# Mutations in a minibinder against hydrogenase 2 maturation protease

The target is hydrogenase 2 maturation protease from Actinomycetes.

Target sequence: MTGAGPAPYELLDEVAGPRLDLLVIGCGNVLRGDDAAGPVVVRRLWEAGALPESVRLADGGTSGMDVAFQMQRADRVLIVDAASTGAEPGTLYAVPGDMVAGLPAAGTLGSHDFRWDHAIAFARWLLGPYFPAEVDVVLIEGASFGYGDALSPAVERGVERAVALVTERIAEYA

Starting binder: LSKEERDAILLKKLKKEVNKQSDQLVKFLQNEETSKKDKKKILKAIEEVEKIDNTIPGVKKVVASFSSLIAEVERNLQ

Predicted structure:
Amino acid sequence: MTGAGPAPYELLDEVAGPRLDLLVIGCGNVLRGDDAAGPVVVRRLWEAGALPESVRLADGGTSGMDVAFQMQRADRVLIVDAASTGAEPGTLYAVPGDMVAGLPAAGTLGSHDFRWDHAIAFARWLLGPYFPAEVDVVLIEGASFGYGDALSPAVERGVERAVALVTERIAEYA
Amino acid sequence: LSKEERDAILLKKLKKEVNKQSDQLVKFLQNEETSKKDKKKILKAIEEVEKIDNTIPGVKKVVASFSSLIAEVERNLQ
Repeated sequence: MTGAGPAPYELLDEVAGPRLDLLVIGCGNVLRGDDAAGPVVVRRLWEAGALPESVRLADGGTSGMDVAFQMQRADRVLIVDAASTGAEPGTLYAVPGDMVAGLPAAGTLGSHDFRWDHAIAFARWLLGPYFPAEVDVVLIEGASFGYGDALSPAVERGVERAVALVTERIAEYA
Repeated sequence: LSKEERDAILLKKLKKEVNKQSDQLVKFLQNEETSKKDKKKILKAIEEVEKIDNTIPGVKKVVASFSSLIAEVERNLQ
């Protein structure tokens, strides 16, 4: 792993460097309370260090399209993001990417409803043969998403459990 | 270059253009000044890409559609 934090997105038609075994992408807006859950997980994994050379961490930003462009470099992708489904805050959901299309959508319209499942479908179309062999998603149920809000205590505990889960997945590539 | 090789190069260029357009459309979704109506159009347009053949004619239709939508949203933001 480099000593730097998650890298910015790369261009589609120039896949530089060796393919990764695993790319872990944390999605969300760090300025919006519990929407920071994904990026916080990735940051804590980065701070822990000692990643295998074939594993990378990335910040997916606040939109699903940014996730699509990062996926082309990896055989397996693990997306970490917040959820707002009405369940107990801090609850983890671990789902295979091929099952995300069957999940009930939250019924909220607007720009924050642009979701990673739409991004995964677009990426599948865009990348064709370069789409990862396996995509999985870990969601952390949030409590509040206000600008300037800190991470809630329940979601802090969810982040801790997600870090442990992802660390275990990363250890498979050592 | 063979026809197949030229077509592959063209298809990559067209998909690269769609990628640039999708980045712009996502920026519109993130912009608080973009209307709910325009955001709904953008989301529908992205969703409908999955139904388009991954061929030169199909991807050209996506480029045209996204270009028209970007222009429309830009006008509405002025």

Every structure and outcome here is a computed prediction, with nothing measured in a laboratory.

1. Glu17Ile, Asn19Leu and Arg75Lys together are predicted to make a far looser binder than the starting design. Of the original residues, only Asn19 in helix 1 has a steady partner, the target's Phe69. Glu17, in the same helix, and Arg75, in helix 3, have none. The candidate cannot be placed reliably on the target, so the damage cannot be traced to one mutation.

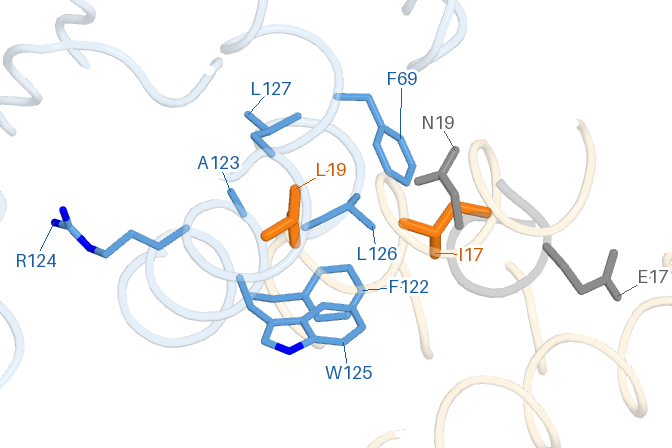
Asn19Leu and Glu17Ile are overlaid on the earlier pose, with old side chains gray, new ones orange and target residues, including Phe69 and Phe122, blue. Dashes in these pictures mark polar contacts in a single prediction; the text counts only contacts that most of the models share.

2. If you make Ile46Leu in the starting binder, predicted binding goes down. Ile46, in helix 2, rests against the target's Phe114 and Phe122. Leucine is similarly hydrophobic but branches farther from the backbone, so shape may matter here, although the new contacts are too uncertain to confirm this.

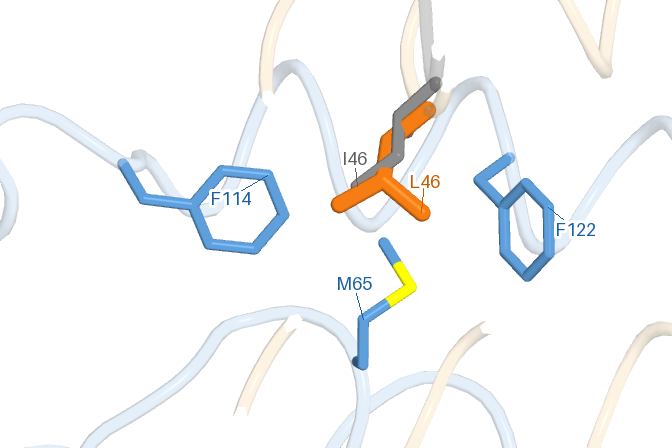
Ile46Leu is overlaid on the earlier pose beside target Met65, Phe114 and Phe122.

3. For Ser22Thr, Leu29Phe and Gln30Met, the computed consequence is that binding worsens relative to the start. Along helix 1, Ser22 originally lies against target Met65 and Phe122, Leu29 meets target Phe114, and Gln30 hydrogen-bonds to target Thr62. Added bulk or the loss of glutamine's amide could be responsible, but no dependable arrangement of the complex emerges.

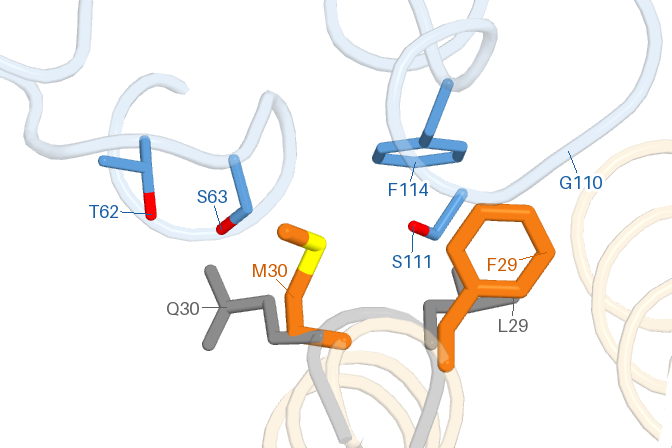
Gln30Met and Leu29Phe are overlaid on the earlier pose near target Thr62 and Phe114.

4. In this model, Asp23Asn appears to leave the binder far better at binding the target. Asp23, in helix 1, touches target Phe69 but holds its negative charge close to that of target Asp66. Asn23 instead hydrogen-bonds to target Ser63 and lies against Met65. A neutral amide of nearly the same size probably relieves the repulsion while suiting this polar loop. Elsewhere, binder Gln30 gains a hydrogen bond to the backbone of target Leu109 and binder Leu43 meets target Asp113, while binder Ile46 and Val49 leave target Phe122. This candidate becomes the best design so far, and Asn23 is carried forward.

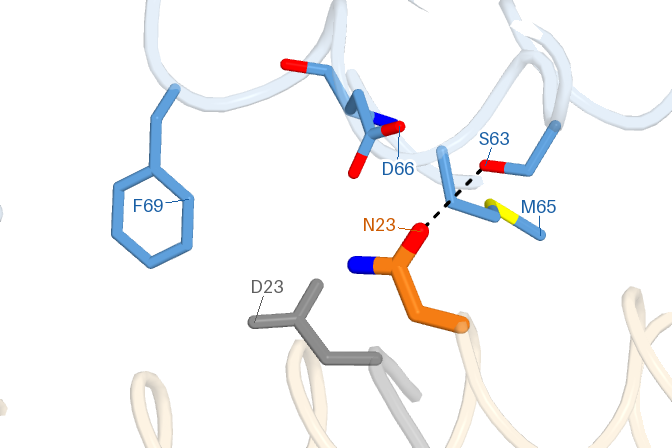
Asp23Asn is shown with target Ser63, Met65, Asp66 and Phe69.

5. Lys15Val, Lys16Arg and Val59Tyr are expected to make a much looser binder than the best design so far. In helix 1, Val15 still touches target Leu126 but lacks lysine's hydrogen bond to its backbone, and Arg16 keeps the salt bridge to target Asp13 but loses Phe69. In helix 3, Tyr59 stays on target Trp125 and adds a hydrogen bond to the Leu126 backbone. Binder Gln30 also loses its bond to target Leu109. These losses may outweigh some new hydrophobic packing elsewhere, but no single mutation can be blamed.

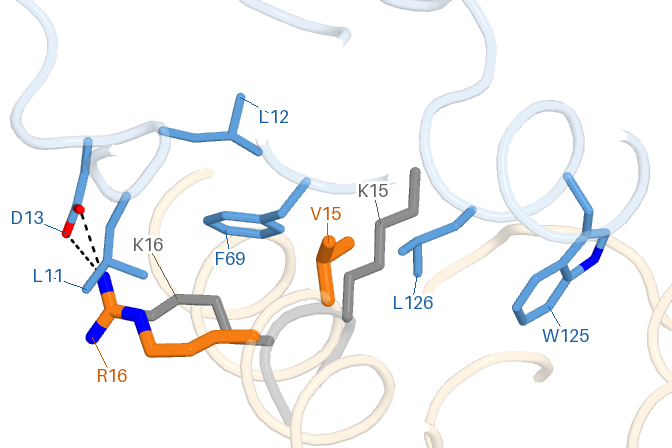
Lys15Val and Lys16Arg are shown with target Asp13, Phe69 and Leu126.

6. If you make Asn19Leu alone in the best design so far, modelled binding drops. Asn19 sits against target Phe69 and Leu126, whereas leucine keeps Phe69 and trades Leu126 for Met65. Hydrophobic neighbors might seem to invite leucine, but the flatter amide may fit this space better.

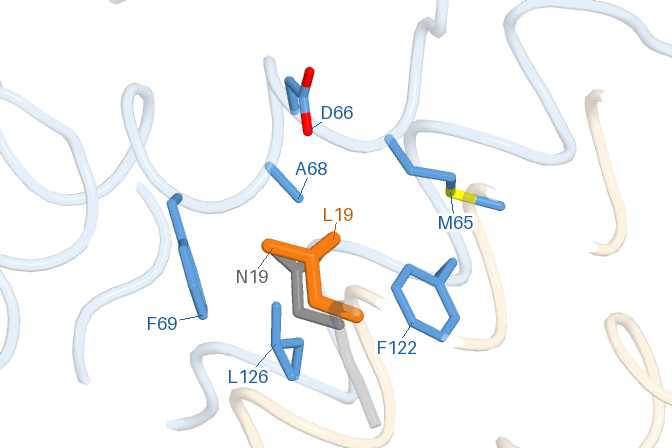
Asn19Leu is shown among target Met65, Phe69 and Leu126.

7. With Glu50Pro, the predicted consequence is that binding worsens. Both residues contact target Ala121 from helix 2, so the local contact does not explain the result. Proline restricts the backbone and may shift its surroundings: binder Val49 regains target Phe122, while binder Val26 loses target Phe114 and Gln30 loses its bond to target Leu109. The candidate is set aside.

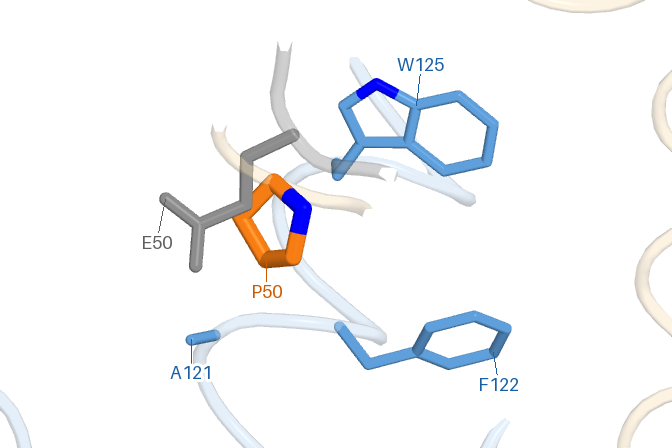
Glu50Pro is shown beside target Ala121, Phe122 and Trp125.

8. In this model, Lys16Glu, Leu43Lys and Ile52Leu appear to leave the binder far worse at binding. Beforehand, Lys16 forms a salt bridge with target Asp13, Leu43 in helix 2 touches target Asp113 and Phe114, and the loop residue Ile52 hydrogen-bonds through its backbone to target Trp125. Reversing the charge beside Asp13 and putting a charge beside Phe114 are both plausible costs, but the candidate has no trustworthy placement to check them against.

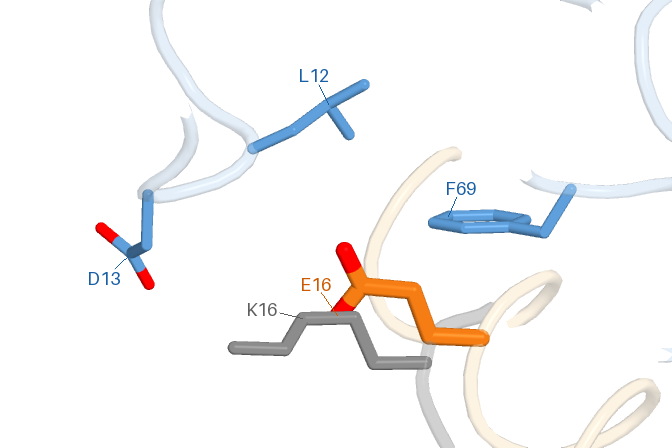
Lys16Glu is shown with target Leu12, Asp13 and Phe69.

9. Asn19Phe, Asn23Phe and Glu50Tyr are predicted to give a far looser binder than the best design so far. Rings replace the polar side chains that meet target Phe69 and Leu126 (position 19), Ser63 and Met65 (position 23), and Ala121 (position 50). Phenylalanine cannot supply Asn23's hydrogen bond, and the rings may crowd the interface, though their contacts remain unresolved.

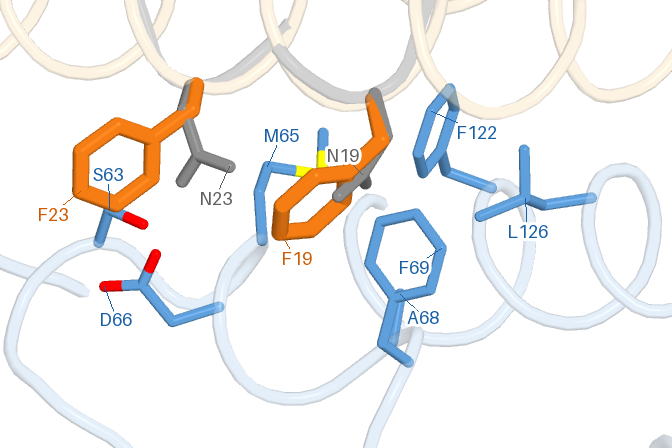
Asn19Phe and Asn23Phe are overlaid on the earlier pose near target Ser63, Met65 and Phe69.

10. If you make Asn23Gly, Val26His and Ile46Trp, computed binding falls sharply. Gly23 loses the hydrogen bond to target Ser63 and only grazes Met65 and Asp66. His26, in helix 1, gives up valine's contact with target Met65 but bonds to the backbone of Thr62 and Gly64. Trp46 keeps target Met65, yet both it and binder Leu29 lose target Phe114. The new hydrogen bonds apparently fail to make up for these losses.

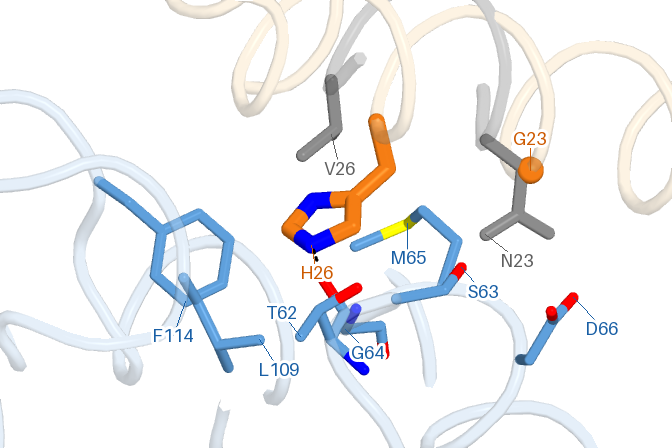
Val26His and Asn23Gly are shown with target Thr62, Ser63, Gly64 and Met65.

11. For Glu5Val, Lys15Tyr and Asn23Tyr, the modelled consequence is that binding worsens greatly. Glu5 has no lasting target contact, but Lys15 hydrogen-bonds to the backbone of target Leu126, and Asn23 to target Ser63. Bulky tyrosines may be unable to reproduce those bonds, although the complex is too poorly defined to tell.

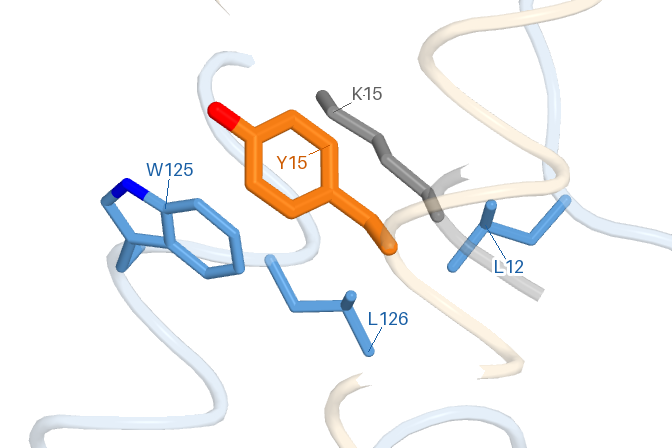
Lys15Tyr is overlaid on the earlier pose near target Leu12, Trp125 and Leu126.

12. In this model, Lys15Trp alone appears to leave the binder far worse at binding. Lysine can lay its flexible chain against target Leu126 while its amino group bonds to that residue's backbone. Tryptophan yields no reliable complex, perhaps because a large, rigid ring cannot do both jobs.

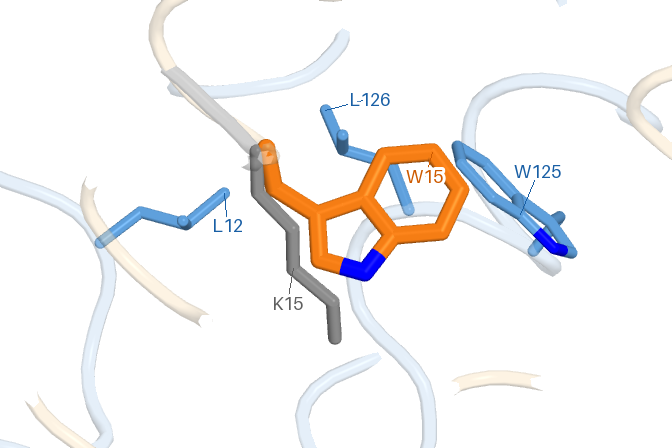
Lys15Trp is overlaid on the earlier pose beside target Leu12, Trp125 and Leu126.

13. Asn23Met is expected to make a looser binder than the best design so far. Methionine touches target Met65 and Asp66 but gives up the hydrogen bond to Ser63. Binder Gln30 and Leu43 also lose their respective links to target Leu109 and Asp113. Since methionine is neutral too, asparagine's advantage probably includes its size and hydrogen bonding.

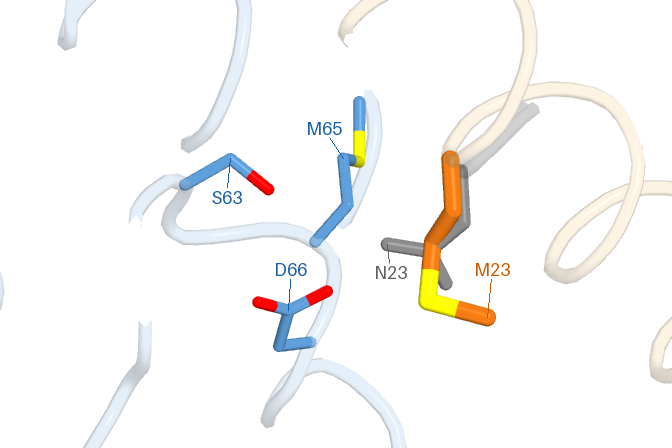
Asn23Met is shown with target Ser63, Met65 and Asp66.

14. If you make Glu5Gly, predicted binding stays about where it is. This position, early in helix 1, has no steady target contact with either residue, which probably explains its tolerance. The mutation is not kept.

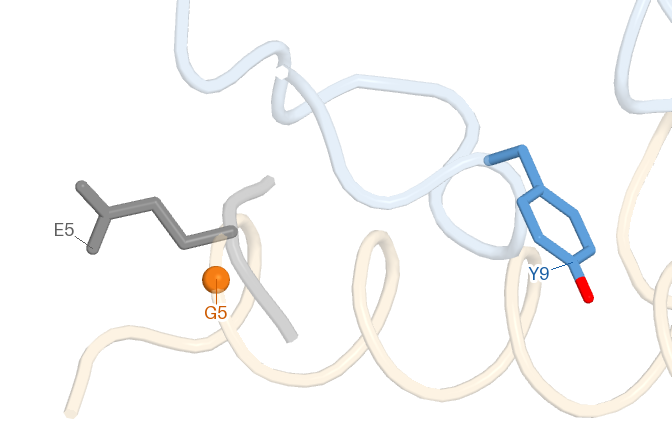
Glu5Gly is shown with target Tyr9.

15. With Ala8Glu, the computed consequence is that binding roughly holds. Ala8, in helix 1, only brushes target Glu10, and glutamate finds no lasting partner, so little seems to be at stake at this edge of the interface. The best design so far still carries only Asp23Asn.

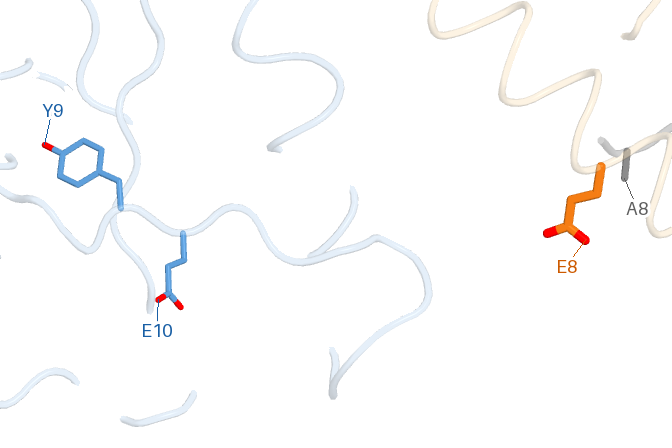
Ala8Glu is shown with target Tyr9 and Glu10.

16. In this model, Val18Ala, Glu33Lys and Glu50Pro appear to leave the binder better at binding. Val18, in helix 1, rests on target Phe122 and Trp125, whereas alanine only just reaches Phe122. Loop position 33 has no steady contact before or after, and Pro50 stays on target Ala121. Binder Asn19 and Val49 now meet target Phe122, and Asn23 adds a hydrogen bond to target Asp66, although Gln30 loses its bond to target Leu109. The smaller alanine may let its neighbors settle around Phe122, but its role is not isolated. Glu50Pro is unfavorable alone in candidate 7, so the gain seems to need at least one of its companions. All three mutations are carried forward in the new best design so far.

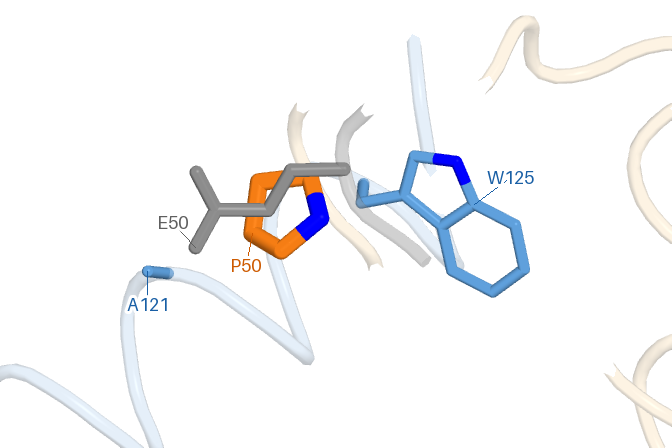
Glu50Pro is shown with target Ala121 and Trp125.

17. Asn54Leu is predicted to make the binder neither tighter nor looser than that new best design. In the loop after helix 2, Asn54 touches target Trp125 and hydrogen-bonds to its backbone, while leucine keeps only the packing. Binder Lys16 gains a salt bridge to target Asp13, which may offset the lost bond. Asn54 is retained.

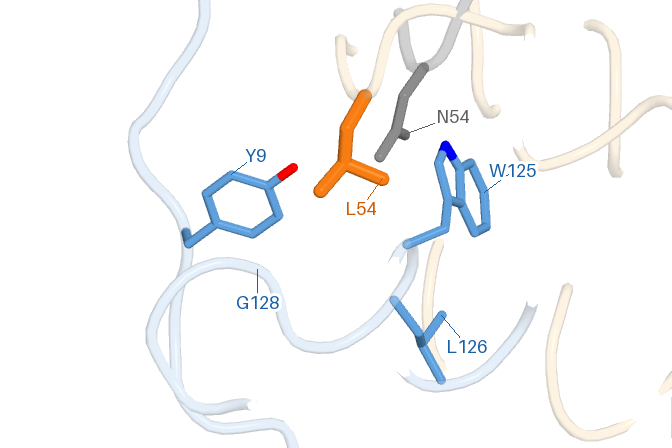
Asn54Leu is shown with target Trp125, Leu126 and Gly128.

18. If you make Asn23Tyr, modelled binding goes down steeply. Asn23 hydrogen-bonds to target Ser63 and Asp66 and touches Met65, whereas tyrosine lies against target Tyr9 and Phe69. Binder Val26 also loses target Ser63, and Gln30 loses its bond to the backbone of target Thr62. The ring seems too large for asparagine's place and may push helix 1 away from this target loop.

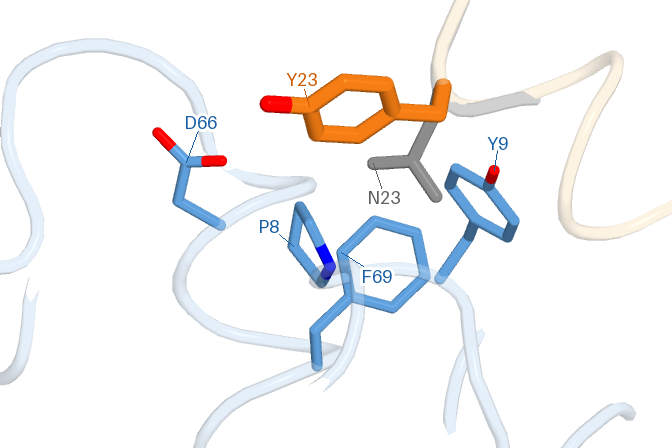
Asn23Tyr is shown near target Tyr9, Asp66 and Phe69, with the old binder overlaid on the new pose.

The best design overall is candidate 16, which carries Val18Ala, Asp23Asn, Glu33Lys and Glu50Pro and is predicted to bind far better than the start.

Final binder: LSKEERDAILLKKLKKEANKQSNQLVKFLQNEKTSKKDKKKILKAIEEVPKIDNTIPGVKKVVASFSSLIAEVERNLQ

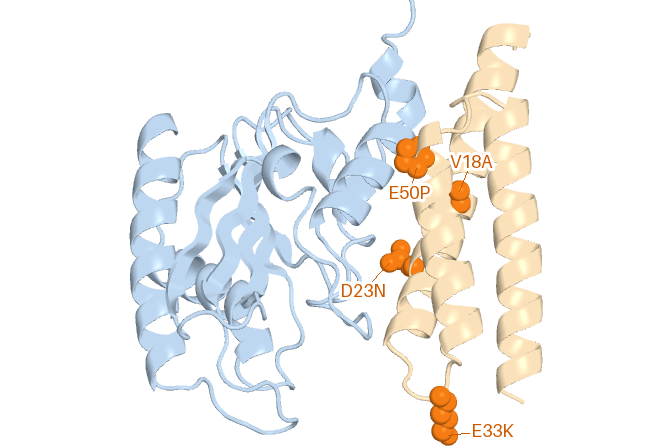
The whole final complex is shown with the target pale blue, the binder pale orange and the side chains that differ from the start as orange spheres.

The predictions most clearly favor a small, neutral, hydrogen-bonding side chain at binder position 23, facing the target's Ser63, Met65 and Asp66. Asparagine outperforms aspartate, methionine and tyrosine in direct comparisons. Along the same helix, they favor a flexible lysine at 15 for reaching the backbone of target Leu126, and asparagine over leucine at 19, beside target Phe69.

Much of the remaining modelled interface is hydrophobic. Binder Val26, Leu29 and Ile46 cover target Phe114; binder Ser22, Val49 and Phe66 meet target Phe122; and binder Val49, Val59 and Val62 surround target Trp125. Around these, binder Lys16 pairs with target Glu14, while binder Gln30 and Glu47 hydrogen-bond to target Thr62 and His118, respectively. Most of these positions are not tested singly, and Ala18, Lys33 and Pro50 are supported only as a set.

The predictions argue against a negative charge beside target Asp66, large rings at binder positions 15 and 23, and even the modest change from isoleucine to leucine at 46. They tolerate the single mutations tried at 5, 8 and 54, but at the center of the interface they favor close fit and well-placed hydrogen bonds over added bulk.